Antibody variants against a Micromonospora flavin reductase

The surface that this antibody Fv covered on a flavin reductase from Micromonospora had two parts. One was an arginine-rich loop region near the N terminus, and the other was a helical face that mixed aliphatic side chains with tyrosines and glutamates.

Target sequence: MSRASRPHLPMRPLWRCRRCGAEWPCQPARLALLVEYRADRTALLIYLSTLMAEAGEQLSQLNGHAAPERLTERFLSWARAR

Starting Fv: VH: QVQLQESGPGLVKPSETLSLTCTVSGFSIKDYDIHWVRQAPGKGLEWLGVIDYEGDADYNTPFTSRLTISVDTSKNQFSLKLSSVTAADTAVYYCARSLASSLSHWGQGTLVTVSS VL: EIVLTQSPDFQSVTPKEKVTITCRASQSVGVDLHWYQQKPDQSPKLLIKHASTLQSGIPSRFSGSGSGTDFTLTINSLEAEDAATYYCQQSLDDPWTFGQGTKLEIK

The predicted pose of the binder on its target:
């Protein structure tokens, strides 16, 4: 029995935040990543694209191979629009 | 500039409690997590646990019964207490901060020796 | 718990040569694998985050690659100042774990 889960990291294979339970990346995770990569937006987008590919595969397998919806919006769009 | 600095007694007797403080400056503690990592002389790095500014902590499994990590937000200080120490707890103790998932900034470390 | 195994444990290398250090995870960590350099009597310093992203201020002779279970840190043209112990660390799952370290010695 632990205290609330830390940090705001994805719980695989469901890709929900281990701390807050929202779809990952949750808002706190998005803010943390924007700060961490503030000097290198391209590196952030590369990292998020890799995670999006992993999440897409895992979520598809959970849904009987149906394509997950709005992955680009979920993983990338908020990082492009500053 | 970001700074983390560990402090505490360098010598602790067996069976007593090791108590350390990490004082931080140059960043808002609301935005980062603080981790504790130790390194026995000549050995590798061992992750002990993590805490956020709200006091929510998580610990490496072998330490769950002996380790307490806490925060005093009014002082920008994080504390580590490790009870019932033995010679095996002799190590350099570091605090480090993370934001996403990497340990981007580390304190200089403090050696704690457990000896009679 | 995810175990990280580095190879080699120790390597003695001539300056200007290319050095490759590997880290193998006991289960997939995706790209949540980071590399640290620790010089004698110093704290660790972050070199590479998320497998391949060079941390700000780190010389470009350092690079990282890999995903899943197999990762590589490369130092293209070794400098004398690179004599250190190198650690990989995963952040995919609690507890966070480190590799056992690879010590580089310069001839």
């Amino acid at each position: 029995m632990s205290r609330a889960s830390r940090p705001h990291l994805p719980m695989r294979p469901l890709w929900r935040c281990r701390r807050c339970g929202a779809e990952w990346p949750c808002q706190p995770a998005r803010l943390a990543l924007l700060v961490e990569y503030r000097a290198d937006r391209t590196a952030l987008l590369i990292y998020l694209s890799t995670l999006m590919a992993e999440a897409g595969e895992q979520l598809s397998q959970l849904n009987g191979h149906a394509a997950p919806e709005r992955l680009t919006e979920r993983f990338l769009s908020w990082a492009r629009a500053r | 500039q970001v700074q983390l600095q560990e402090s505490g007694p360098g010598l602790v007797k067996p069976s007593e409690t090791l108590s350390l403080t990490c004082t931080v400056s140059g960043f808002s503690i609301k935005d980062y997590d603080i981790h504790w990592v130790r390194q026995a002389p000549g050995k590798g790095l061992e992750w002990l646990g993590v805490i956020d500014y709200e006091g929510d902590a998580d610990y490496n499994t072998p330490f769950t019964s002996r380790l307490t990590i806490s925060v005093d937000t009014s002082k920008n200080q994080f504390s580590l207490k490790l009870s019932s120490v033995t010679a095996a707890d002799t190590a350099v103790y570091y605090c480090a901060r993370s934001l996403a998932s990497s340990l981007s900034h580390w304190g200089q470390g403090t050696l704690v020796t457990v000896s009679s | 718990e995810i175990v990280l195994t580095q190879s080699p444990d120790f390597q003695s290398v001539t300056p200007k040569e290319k050095v490759t250090i590997t880290c193998r995870a006991s289960q997939s960590v995706g790209v949540d694998l980071h590399w640290y350099q620790q010089k004698p009597d110093q704290s660790p310093k972050l070199l590479i985050k998320h497998a391949s992203t060079l941390q700000s201020g780190i010389p470009s002779r350092f690079s990282g690659s890999g995903s899943g279970t197999d990762f590589t840190l490369t130092i293209n043209s070794l400098e004398a100042e690179d004599a250190a112990t190198y650690y990989c660390q995963q952040s995919l799952d609690d507890p966070w774990t480190f590799g056992q370290g690879t010590k580089l010695e310069i001839k």

All structures and outcomes here were computed, and none rests on a measured affinity. Numbering runs sequentially along each chain, not by an antibody scheme. Binder residues carry the label VH or VL, and unlabelled residues belong to the target. Each design was made from, and compared with, the best one so far, called the parent sequence.

1. The replacement VH I29L changed a CDR-H1 isoleucine that had no consistent contact with the target. Predicted binding was essentially unchanged, and the parent sequence was kept. The leucine also stayed out of contact, so exchanging these similar side chains probably mattered little to the interface.

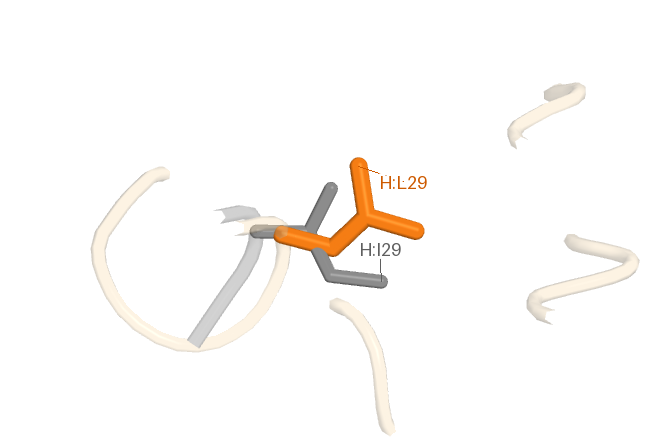
VH I29L is shown with the old side chain in gray and the new in orange; target residues, blue in close-ups, are too distant to appear here. Dashes in these pictures mark polar contacts in a single prediction; only those that persist from model to model count as bonds in the text.

2. VL H50R replaced a CDR-L2 histidine that packed against Tyr37 and Tyr47 and hydrogen-bonded to both. The design underperformed in silico and was set aside. The model could not place it reliably, leaving its contacts unknown. A long, charged arginine may have been a poor substitute for a compact ring beside the tyrosines.

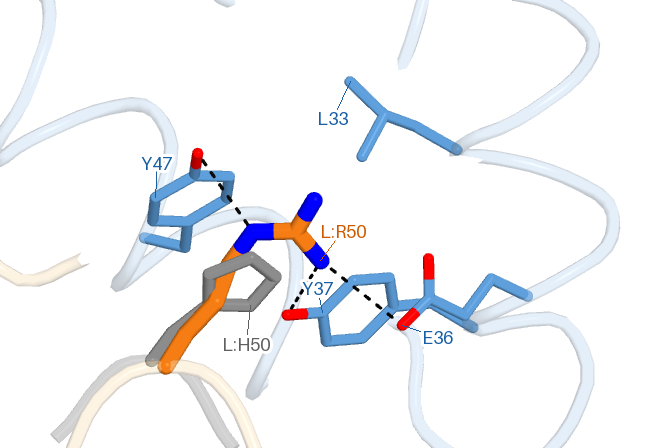
VL H50R is shown with target Leu33, Glu36, Tyr37 and Tyr47.

3. In CDR-L3, VL L92Y replaced a leucine that rested against Arg12. Predicted binding was stronger, and this design became the parent sequence. The tyrosine still lay against Arg12 and added a hydrogen bond to Glu54, along with a backbone hydrogen bond to Arg18. The ring probably preserved the packing while supplying a hydroxyl that leucine lacked.

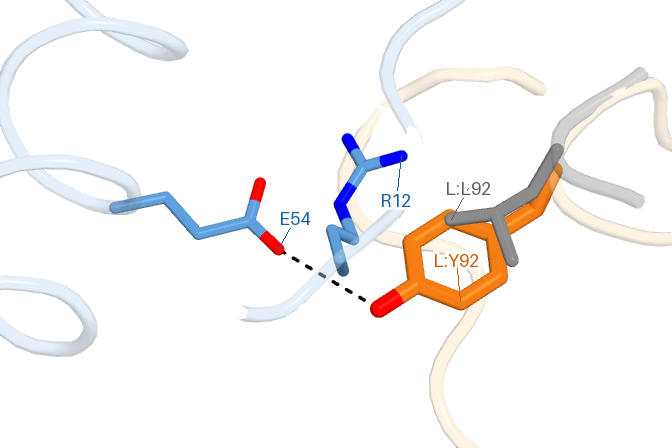
VL L92Y is shown with target Arg12 and Glu54.

4. VH S102F replaced a CDR-H3 serine that hydrogen-bonded to Glu36. By the model, the design was about as likely to bind as the parent sequence, which stayed in place. The phenylalanine packed against Glu36, and VH Asp58 gained a salt bridge to Arg3. However, VL Asp32 lost a hydrogen bond to Tyr47 and VL Lys49 its salt bridge to Glu36, so gains and losses may have cancelled.

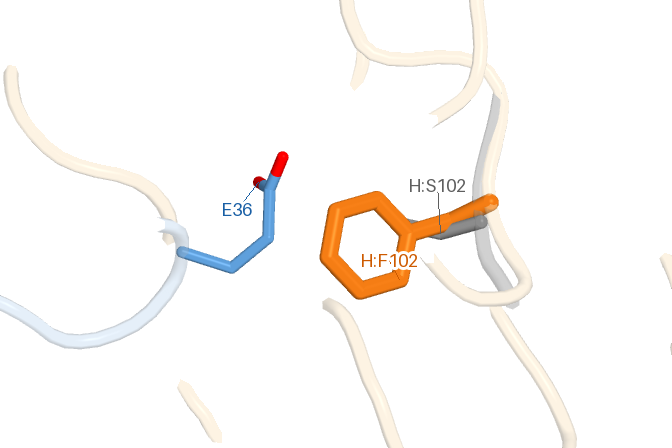
VH S102F is shown beside target Glu36.

5. VH S102R put arginine in place of the same serine, the hydrogen-bond partner of Glu36. Predicted binding was far weaker, and the replacement was dropped. The arginine packed against Glu36 and formed a salt bridge with it, and VH Asp58 engaged Arg3, but VH Leu99 lost its packing against Val35 and Glu36. The new charge pairs apparently could not make up for disturbing that neighbouring leucine.

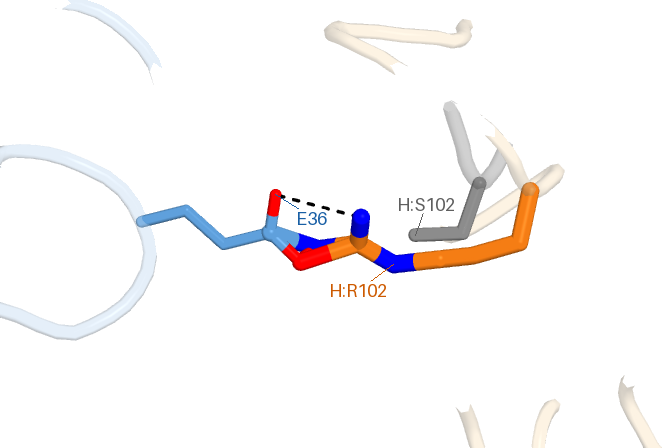
VH S102R is shown beside target Glu36.

6. VL W96I exchanged a CDR-L3 tryptophan that lay against Pro7 for isoleucine. This was predicted to impair binding and was not kept. The isoleucine made no lasting target contact. Aromatic faces pack well against proline rings, and the smaller side chain probably could not reach this one.

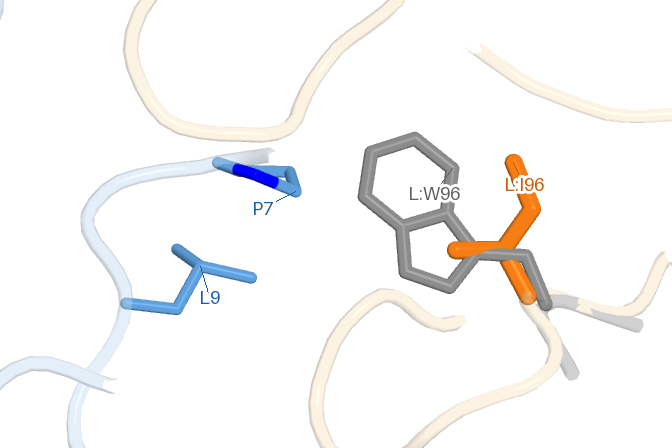
VL W96I is shown with target Pro7 and Leu9.

7. In CDR-L1, VL V31L lengthened a valine that packed against Tyr47 and Thr50. The design was less likely to bind, by the model, so valine stayed. Leucine touched the same residues, and the contacts therefore did not explain the result. The shorter, beta-branched shape may simply have fitted better.

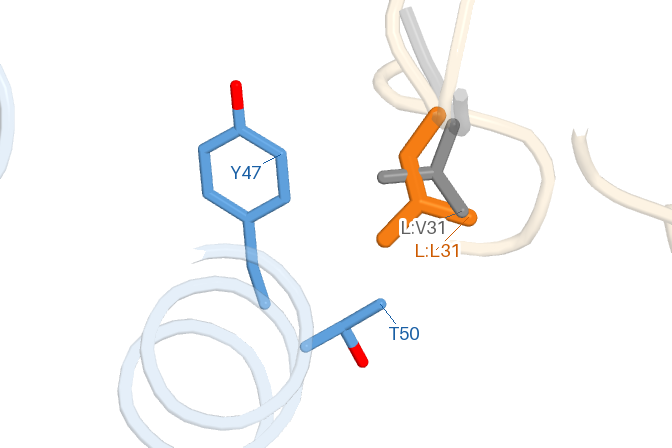
VL V31L is shown with target Tyr47 and Thr50.

8. VL D93G removed a CDR-L3 aspartate that formed a salt bridge with Arg18. The design performed about equally in silico, and the parent sequence was retained. The glycine only grazed Arg18. The salt bridge thus seemed to contribute little on balance, as is common when water competes for charged groups.

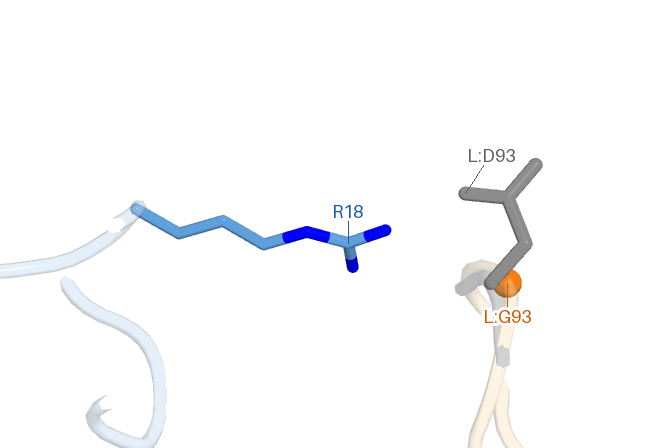
VL D93G is shown beside target Arg18.

9. VL W96L put leucine in place of the tryptophan that contacted Pro7. Predicted binding was weaker, and tryptophan was kept. Like isoleucine, leucine had no persistent target contact, although VL Asp94 now packed against Arg6. Together the two replacements suggested that hydrophobicity was insufficient here without the size or flat face of the indole.

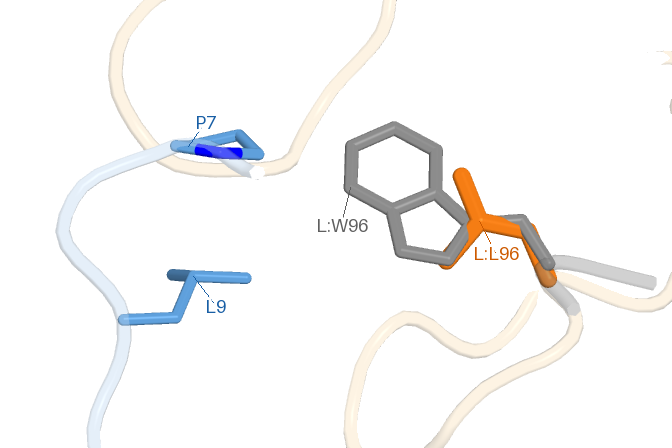
VL W96L is shown with target Pro7 and Leu9.

10. In CDR-H2, VH D58Q replaced an aspartate that packed against Ala4 with a neutral amide. Predicted binding hardly moved, and the replacement was not carried forward. The glutamine merely brushed Arg3, Ala4 and Ser5. This end of the target may have been flexible enough to accept either side chain.

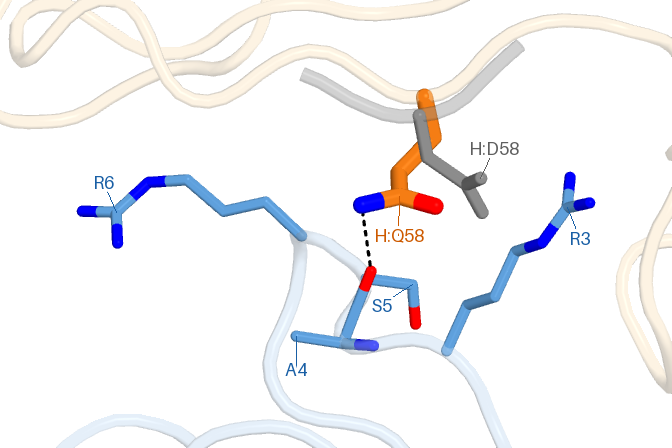
VH D58Q is shown with target Arg3, Ala4, Ser5 and Arg6.

11. VH A100L enlarged a CDR-H3 alanine that made a backbone hydrogen bond to Glu36. The design outperformed the parent sequence in silico and took its place, with VL L92Y still included. Instead of that hydrogen bond, the leucine made packing contacts with His8, Ala32 and Leu33. It probably filled a largely nonpolar space between the target's loop and helix that a methyl group had left open.

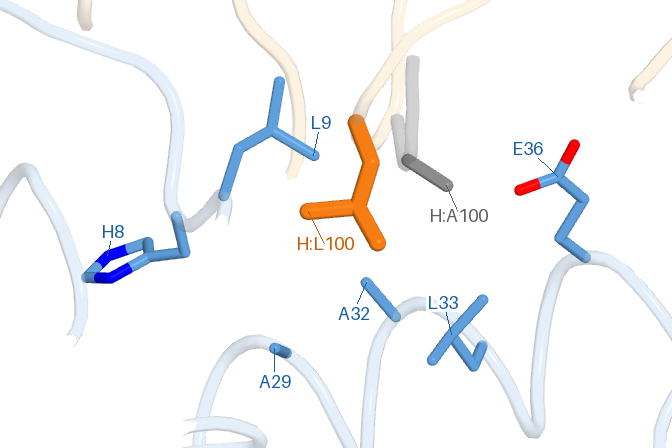
VH A100L is shown with target His8, Leu9, Ala29, Ala32, Leu33 and Glu36.

12. VH L100W replaced the new leucine, which touched His8, Ala32 and Leu33. The replacement was predicted to impair binding, so leucine remained. The tryptophan kept those partners, also reached Leu9, Trp24, Ala29, Glu36 and Tyr47, and hydrogen-bonded to Tyr47. Meanwhile VL Asp32 lost its hydrogen bond to Tyr47, VL His50 its packing against Tyr37, and VL Tyr92 its hydrogen bond to Glu54. The bulky ring seemed to have made room for itself at the expense of VL.

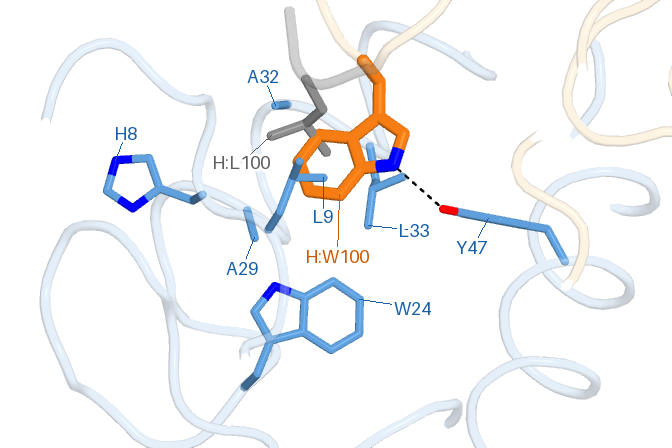
VH L100W is shown with target His8, Leu9, Trp24, Ala29, Ala32, Leu33 and Tyr47.

13. This design combined VH S101G in CDR-H3 with VL D32R in CDR-L1. The serine had packed against Leu9, while the aspartate had formed a salt bridge with Arg12 and a hydrogen bond with Tyr47. By the model, the design was far less likely to bind, and neither replacement was kept. No reliable bound structure emerged. Repulsion from Arg12 was a plausible cause, as was a loosened CDR-H3, but the two effects could not be separated.

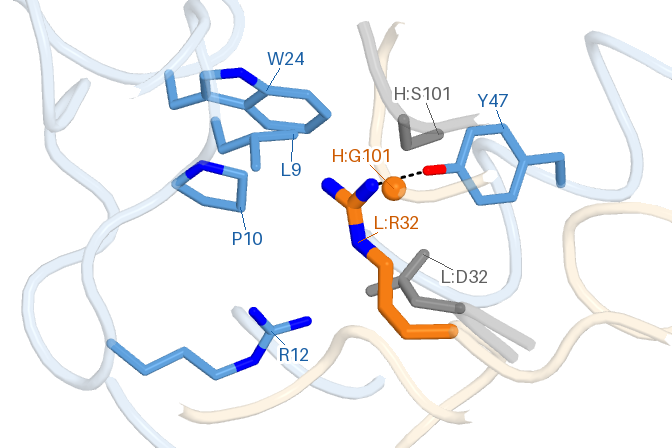
VL D32R and VH S101G are shown with target Leu9, Pro10, Arg12, Trp24 and Tyr47.

14. VH D58S shortened the CDR-H2 aspartate, which in this parent sequence lay against Ser5. The replacement was roughly neutral in silico and was not adopted. The serine hydrogen-bonded to Arg6. With aspartate, glutamine and serine faring alike, the position appeared to tolerate varied polar side chains.

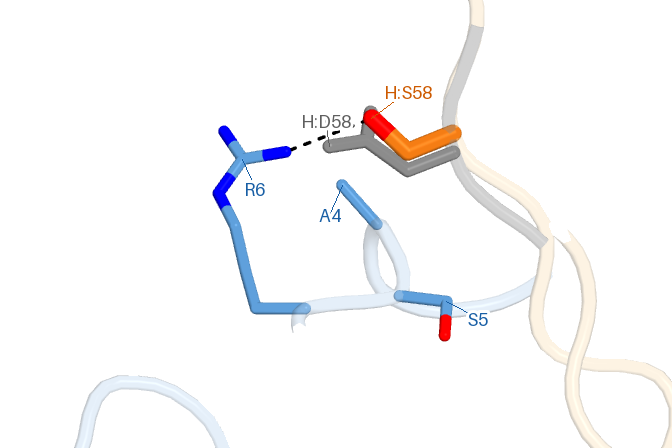
VH D58S is shown with target Ala4, Ser5 and Arg6.

15. VL D32M put methionine in place of the aspartate that paired with Arg12 and hydrogen-bonded to Tyr47. Predicted binding was much weaker, and the parent sequence stood. The methionine packed against Leu9 and Tyr47 but made neither polar interaction, and VL Tyr92 lost its hydrogen bond to Glu54. Nonpolar contact apparently could not stand in for a carboxylate beside Arg12.

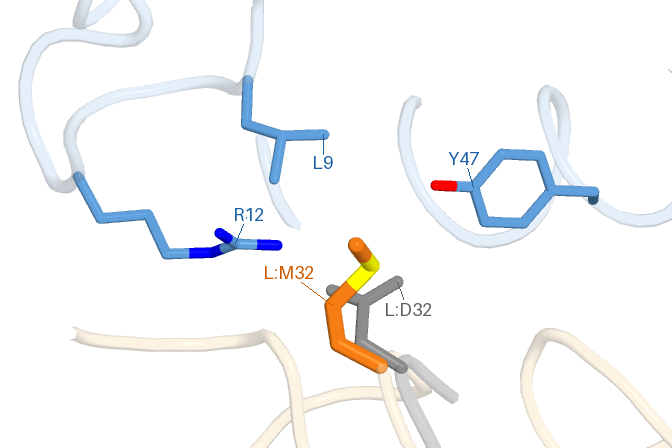
VL D32M is shown with target Leu9, Arg12 and Tyr47.

16. VL D32E came together with VL S52I. The aspartate had engaged Arg12 and Tyr47, whereas the CDR-L2 serine had no regular target contact. The pair was predicted to improve binding, and both were carried forward. The glutamate kept the salt bridge and hydrogen bond and added packing against Tyr47, while the isoleucine only skimmed Ile46. A longer side chain with the same charge offered a plausible explanation, but neither replacement was tested alone, so the credit belonged to the pair.

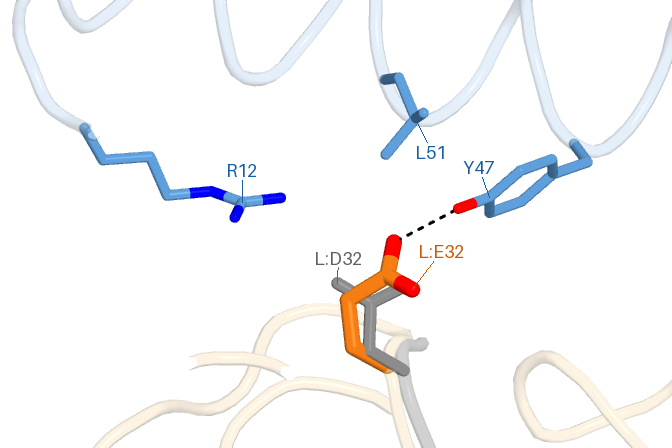
VL D32E is shown with target Arg12, Tyr47 and Leu51.

Design 16 was the best of the series. It carried VH A100L with VL D32E, S52I and L92Y, its predicted binding was far stronger than that of the starting Fv, and its interface was modelled with confidence.

Final Fv: VH: QVQLQESGPGLVKPSETLSLTCTVSGFSIKDYDIHWVRQAPGKGLEWLGVIDYEGDADYNTPFTSRLTISVDTSKNQFSLKLSSVTAADTAVYYCARSLLSSLSHWGQGTLVTVSS VL: EIVLTQSPDFQSVTPKEKVTITCRASQSVGVELHWYQQKPDQSPKLLIKHAITLQSGIPSRFSGSGSGTDFTLTINSLEAEDAATYYCQQSYDDPWTFGQGTKLEIK

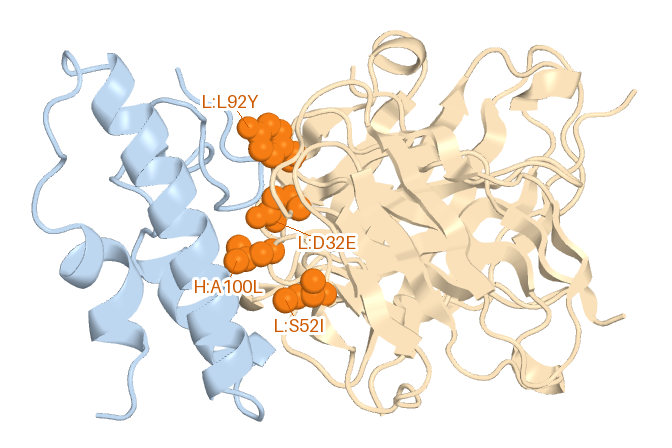
The whole final complex is shown with the target in pale blue, the binder in pale orange and the side chains that differ from the start as orange spheres.

Against the target's helices, the predictions favored nonpolar side chains of fitting size. These were leucine at VH 100 against Ala32 and Leu33, an undisturbed VH Leu99 beside it, and valine at VL 31 against Tyr47 and Thr50. They also favored rings at particular sites: histidine at VL 50 for Tyr37 and Tyr47, tyrosine at VL 92 for Arg12 and Glu54, and tryptophan at VL 96, which met Pro7 in earlier models although that contact was not evident in the final one.

Among the charges, the clearest predicted preference was for an acid at VL 32, facing Arg12 and Tyr47. The acids at VH 58 and VL 93 formed salt bridges in the final model, yet each had been replaced with little computed effect. The choices to avoid, by these predictions, were loss of the acid at VL 32, arginine at VL 50 or VH 102, a smaller aliphatic residue at VL 96, and extra bulk in the form of leucine at VL 31 or tryptophan at VH 100.